The target was bacterial pyrimidine/purine nucleoside phosphorylase.

Target sequence: MISSNTYFDGNVKSLGYQSATGASTLGVMEAGTYEFATDKHETMNVIEGTMTVLLPESSNWKTFKAGESYQIEANKTFQVKVAEQTSYLCQYK

Starting minibinder, the first template: GLTEEERKEIAKSMTKKEFRRYKRRLSRLLRRNRKKGKTVSEFSPKDKERFIDLKRILINFIRLQTGRENVALAFDKDGNIYISGEEYLQQ

A model of the two together, with the target as the first chain:
């Protein structure tokens, strides 16, 4: 069944589903800065917008545009800054 | 740190009141380290272990209570904790 998720008092919303490759979430975040904790390895795909990301163990923010992706290990945290509404696909492994 | 089996056993025996207490513990851990200017990756080894334990216990509780497989946890700069599926817990 498709699930819905709401974070940060509605500033981030996503739909969870199962694909042929595993669990996925498709979501949108309002402009802002967010911190997420991973349970499983995640591949984040930027769909529309730009994410400025601080990856685990990194001291430098990196920018990812629409069509680009980044990965986060299980049991880590990462921060994401977006300047406008930004959509993404997160794939779990 | 706890093993995942121990975390699951704790979650299995928890009440909703205890769940809220564990959330407050995680929130305090995040706020304490933020006062030191630390992100989670910069926590002391002891605090990293506590973060993982608390996170996994909270996630396991939601999974057991709601049947949801994918439970995500997020937090803000003030230490507020957001867990997907928490809204489906019964009163």
């Amino acid at each position: 069944m498709i699930s819905s998720n709401t974070y940060f008092d509605g500033n981030v919303k996503s739909l969870g589903y199962q694909s042929a490759t595993g669990a996925s979430t498709l979501g949108v975040m309002e402009a802002g800065t967010y911190e997420f904790a991973t349970d499983k390895h995640e591949t984040m795909n930027v769909i529309e917008g730009t994410m400025t990301v601080l990856l685990p163990e990194s001291s430098n923010w990196k920018t990812f545009k629409a069509g680009e992706s980044y990965q986060i290990e299980a049991n880590k945290t990462f921060q994401v800054k977006v300047a406008e509404q930004t959509s993404y696909l997160c794939q779990y492994k | 740190g706890l093993t995942e089996e121990e975390r699951k056993e704790i979650a299995k025996s928890m009440t909703k009141k205890e769940f809220r207490r564990y959330k407050r513990r995680l929130s305090r851990l995040l706020r304490r380290n933020r006062k030191k200017g630390k992100t989670v990756s910069e926590f002391s080894p002891k605090d990293k272990e506590r973060f993982i334990d608390l996170k996994r216990i909270l996630i396991n509780f939601i999974r057991l209570q709601t049947g949801r497989e994918n439970v995500a946890l997020a937090f803000d700069k003030d230490g507020n904790i957001y867990i997907s599926g928490e809204e489906y817990l019964q009163q």

All structures and binding effects were computed predictions rather than measurements.

## Variant 1: F75R

F75, on the binder's first strand, paired its backbone with target E35 and packed against E35 and T77. Arginine here weakened the modelled interaction, and the template was kept. R75 formed a salt bridge with E35 but lost T77, so the new charge pair apparently did not repay losses here and elsewhere.

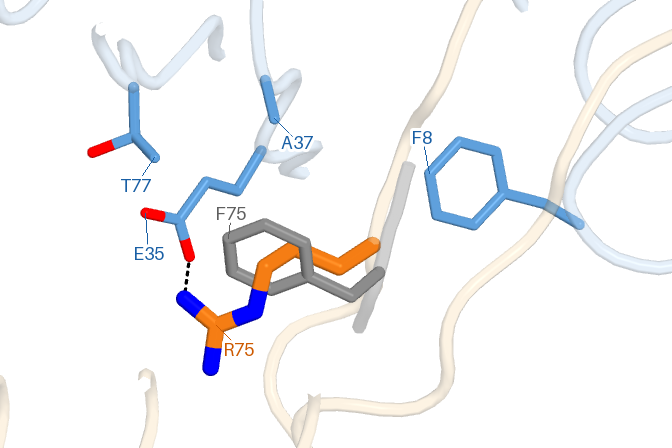
F75R is shown near target E35 and T77, with the old side chain gray, the new one orange and target residues blue. Only one of the repeated predictions is pictured each time, with dashes for its possible hydrogen bonds; the text goes by what most predictions agree on, which may be fewer bonds.

## Variant 2: L73A/Y82I/E87L

In the binder's strands, L73 paired with and packed against target A37, while Y82 lay against target Y7 and F8. Loop residue E87 grazed target S4. The combination was predicted to be severely damaging and gave no reliable complex. Shrinking two packing side chains was a plausible cause.

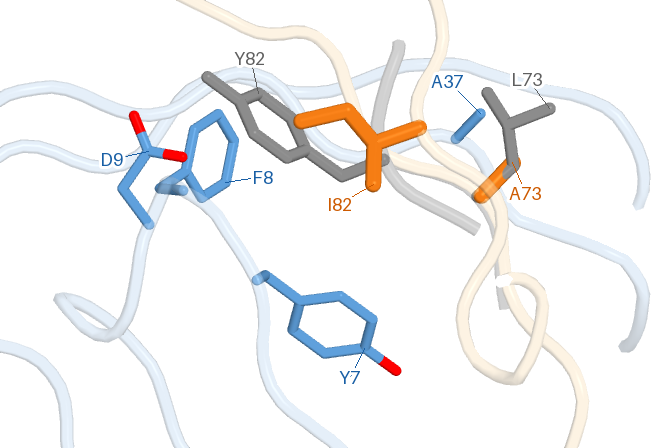
L73A and Y82I are shown with target Y7, F8 and A37.

## Variant 3: F51Y/A74F/F75L

F51, in the binder's third helix, touched target T77. On the first strand, A74 sat against target F8 and F36, and F75 against E35 and T77. The modelled interaction became far weaker, with no dependable placement of the binder. Phenylalanine may have been too large for position 74, although that change was not tested alone.

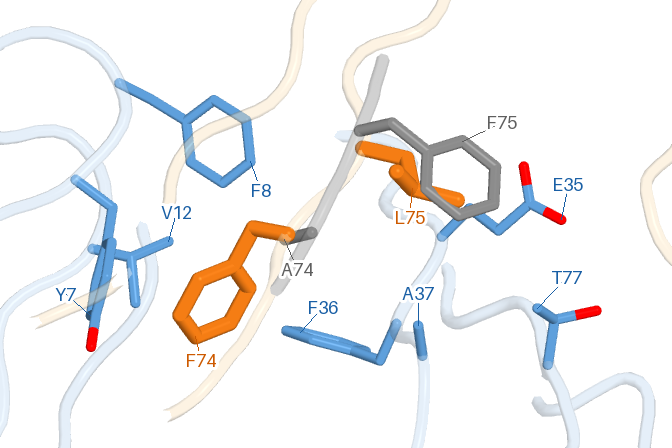
A74F and F75L are shown among target F8, E35, F36 and T77.

## Variant 4: S41Y

Binder loop residue S41 had no lasting contact with the target. Tyrosine was predicted to be tolerated, without benefit, and was not adopted. It reached target P56, E57 and T77 and hydrogen-bonded to T77, showing that added contacts need not improve a design.

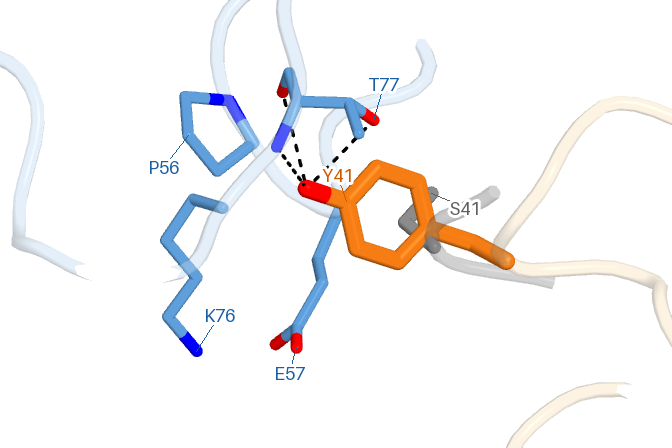
S41Y is shown beside target P56, E57 and T77.

## Variant 5: Y82I

Y82, on the binder's second strand, rested against target Y7 and F8. Taken alone, this change was predicted to be damaging, though less so than variant 2. Isoleucine kept F8 but lost Y7, suggesting that the broader ring covered this aromatic patch better.

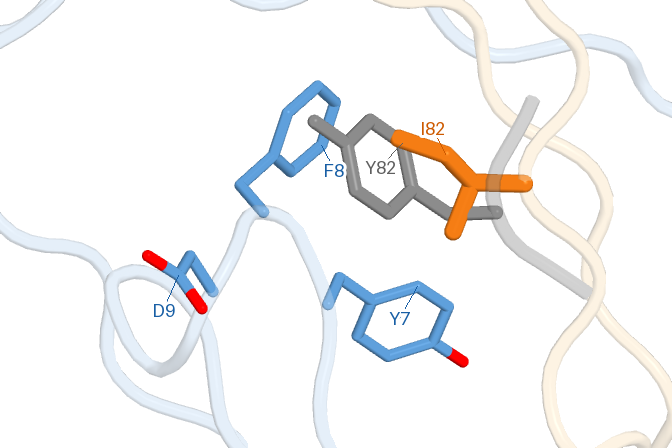
Y82I is shown with target Y7, F8 and D9.

## Variant 6: Y88K

Y88, in the binder's terminal loop, only brushed target S4. Lysine left the modelled interaction essentially unchanged, and the template stood. K88 found no steady partner, so probably little was gained or lost.

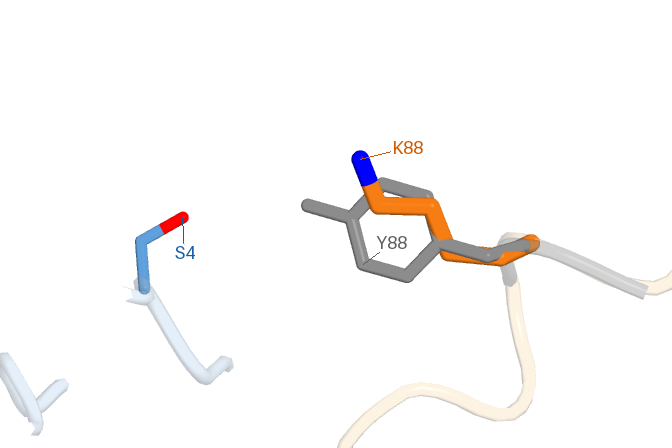
Y88K is shown near target S4.

## Variant 7: S41D/K48Y/F75I

Neither S41 nor the third-helix residue K48 steadily touched the target, whereas F75 contacted target E35 and T77. The modelled interaction grew stronger, and this variant became the template.

D41 formed a salt bridge with target K76, packed against P56 and E57, and hydrogen-bonded to the E57 backbone despite their like charges. Y48 hydrogen-bonded to the backbone of target N75, while I75, a β-branched residue suited to strands, preserved the pairing with E35. The new polar contacts may have supplied the gain, but no single change could be credited.

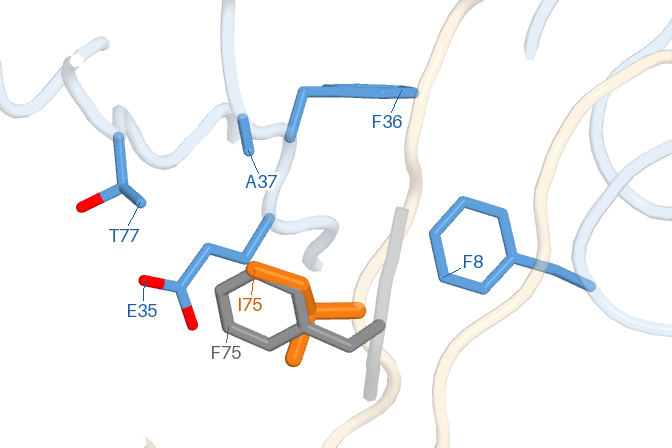
F75I is shown with target E35, F36 and T77.

## Variant 8: R50L/K55Q/L73M

In the binder's third helix, R50 had no steady target partner, while K55 touched target T38, formed a salt bridge with D39 and hydrogen-bonded to N75. Binder L73 paired with target A37. Together the changes were predicted to be damaging. L50 remained out of contact and M73 retained A37, but Q55 held only a hydrogen bond to the T38 backbone. Loss of the lysine's contacts was therefore the likeliest cause.

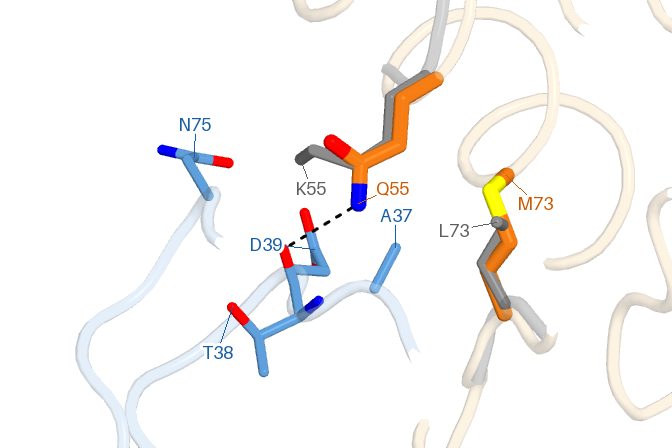
K55Q and L73M are shown with target A37, T38, D39 and N75.

## Variant 9: I52S/A74R/Y82M

Third-helix residue I52 leaned on target N75, A74 faced target F8 and F36, and Y82 contacted target Y7 and the T6 backbone. A much weaker modelled interaction resulted, and no credible complex emerged. As in variant 3, crowding at position 74 was a possible reason, now with a charge placed among aromatic rings.

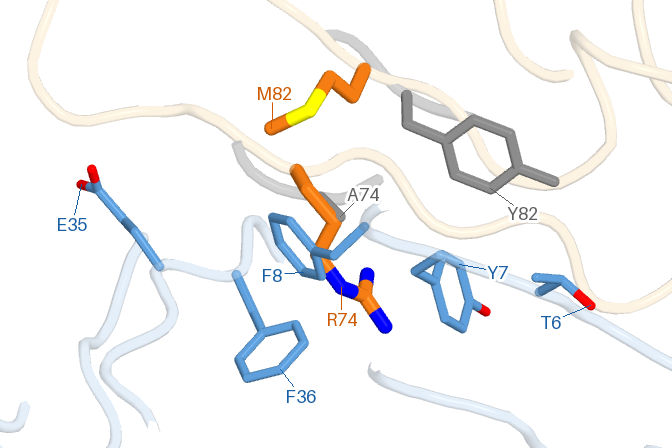
A74R and Y82M are shown among target T6, Y7, F8 and F36.

## Variant 10: Y88A

Binder Y88 still made only glancing contact with target S4. Removing its ring was predicted to be tolerated, with no gain to carry forward. A88 had no steady partner, and together with variant 6 this suggested that the side chain mattered little in these templates.

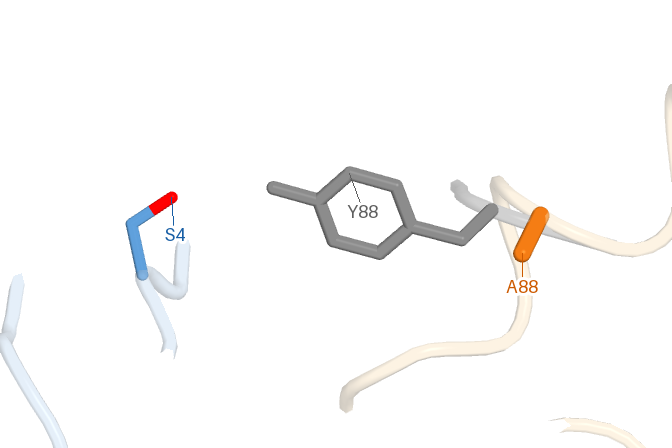
Y88A is shown near target S4.

## Variant 11: S84W

S84, in a binder loop, nestled against target N5 and Y7. With tryptophan, the modelled interaction weakened sharply. W84 touched the same residues, but binder R68 lost its hydrogen bonds to target S4 and N5, and binder K55 lost target T38. The bulky ring probably disturbed the surrounding fit.

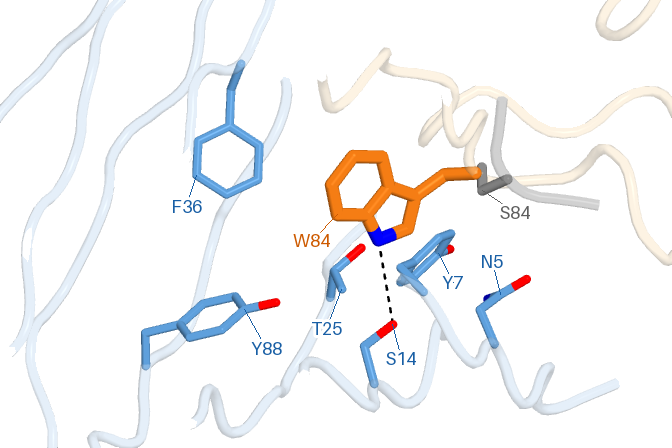
S84W is shown among target N5, Y7, S14 and T25.

## Variant 12: R34F/I52T/A72M

R34, in the binder's second helix, formed a salt bridge with target E35. Binder I52 touched target N75, and loop residue A72 touched target Y7. This set was predicted to be highly damaging and yielded no trustworthy structure of the complex. Removal of the charge pair, poorer packing at 52 or crowding at 72 could each have contributed.

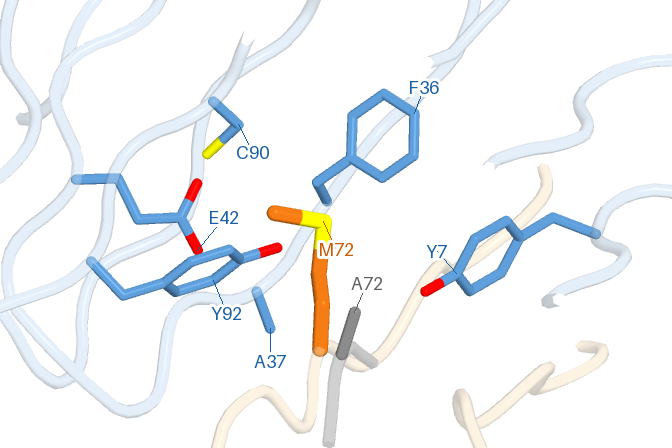
A72M is shown with target Y7, F36 and A37.

## Variant 13: K55M/I75R/D76Y

Binder K55 engaged target T38, D39 and N75, while first-strand residues I75 and D76 touched target E35 and F8, respectively. The modelled interaction was greatly weakened, and the binder could not be placed with confidence. Variants 1 and 8 cast suspicion on arginine at 75 and the loss of K55, although D76Y could not be cleared.

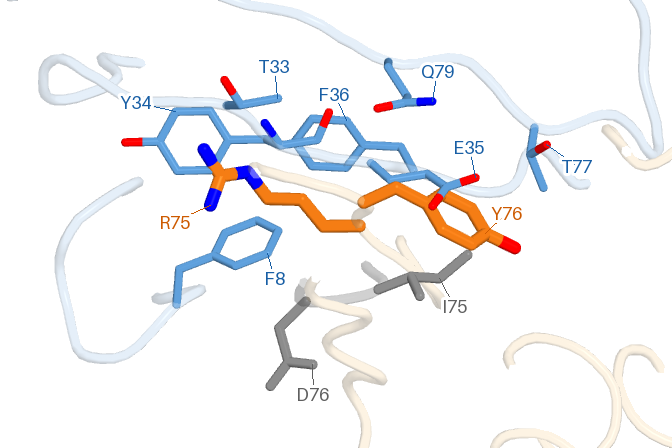
I75R and D76Y are shown laid onto the earlier design's pose, near target F8, E35 and T77.

## Variant 14: V71L

V71, in the loop before the binder's first strand, had no persistent target contact. Leucine was predicted to be advantageous and was carried into the template. L71 also made no steady contact. Elsewhere, binder R68 traded its hydrogen bonds to target S4 and N5 for packing against S3, binder Y88 hydrogen-bonded to the S4 backbone, and binder F51 lost target T77. These mixed shifts did not clearly explain the gain, which may have come from an altered loop shape.

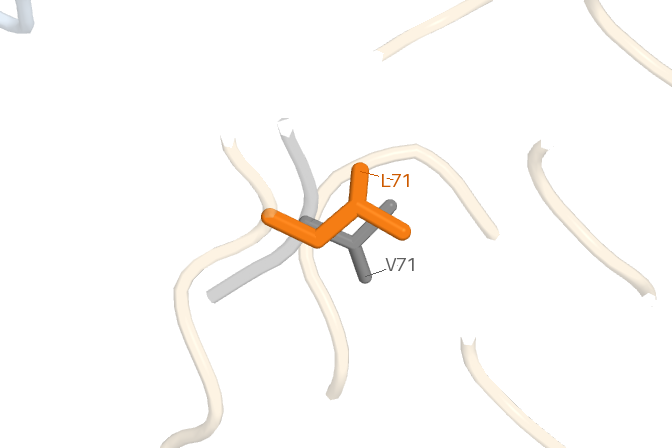
V71L is shown with no target residue close enough to be drawn.

## Variant 15: K55Q/R68E/L73M

Binder K55 contacted target D39 and N75, loop residue R68 touched target S3, and L73 paired with target A37. The changes left a far weaker modelled interaction. Q55 again reached only the target T38 backbone, M73 kept A37, and E68 scarcely met S3. Binder D41 also lost its salt bridge to target K76. The larger penalty than in variant 8 hinted at a cost of reversing the charge at 68, but the backgrounds differed.

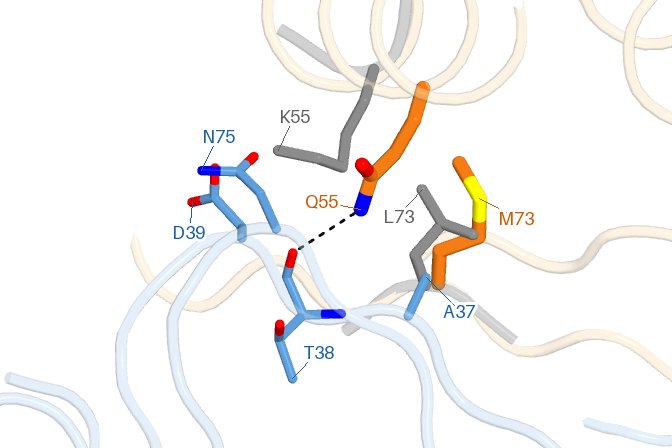
K55Q and L73M are shown beside target A37, T38, D39 and N75.

## Variant 16: I59G

I59, in the binder's third helix, packed against target D39. Glycine was predicted to be damaging and was not retained. The contact disappeared, and glycine's flexibility may also have destabilized the helix.

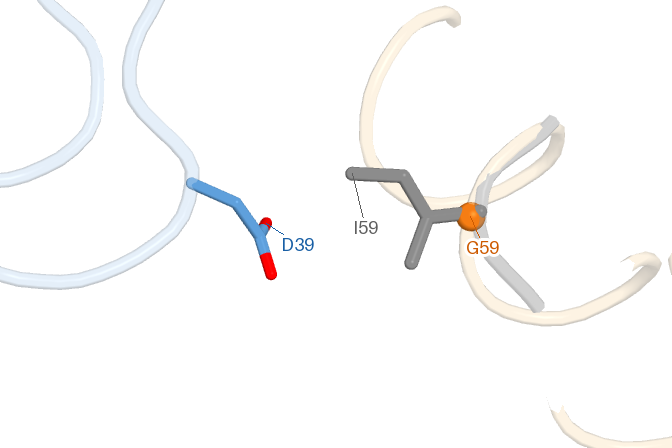
I59G is shown beside target D39.

## The final design

The best design was variant 14, carrying S41D/K48Y/V71L/F75I. Its modelled interaction was far stronger than that of the starting binder.

Final sequence: GLTEEERKEIAKSMTKKEFRRYKRRLSRLLRRNRKKGKTVDEFSPKDYERFIDLKRILINFIRLQTGRENLALAIDKDGNIYISGEEYLQQ

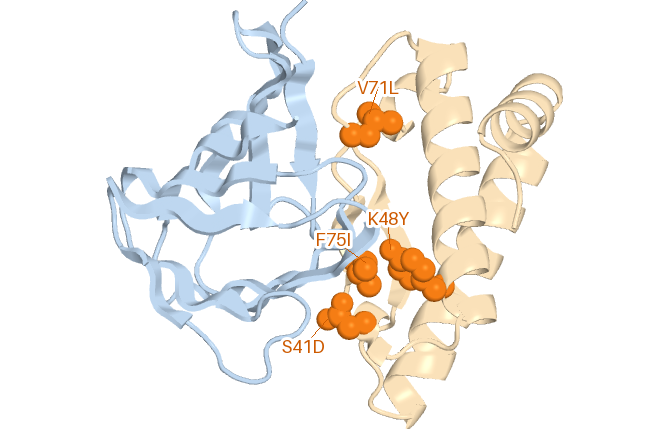
The final complex is shown with the target pale blue, the binder pale orange and the side chains that differ from the start as orange spheres.

The predictions favored a binder strand paired with target E35 and A37, with hydrophobic residues at binder positions 73 and 75 and a small alanine at 74 facing target Y7, F8 and F36. Alongside it, they favored a helix presenting lysine at 55 to target D39 and N75, supported by nonpolar packing from I59. Aspartate at 41 near target K76 and tyrosine at 48 near target N75 were favored as a set with I75, while leucine at 71 appeared to help indirectly.

Near target Y7, the models preferred tyrosine to isoleucine at binder position 82 and serine to tryptophan at 84, whereas binder position 88 was permissive where tested. They argued against arginine at 75 and glycine at 59. On the less certain evidence of combined changes, they also favored avoiding bulk at 72 and 74 and keeping the positive charges at 34, 55 and 68.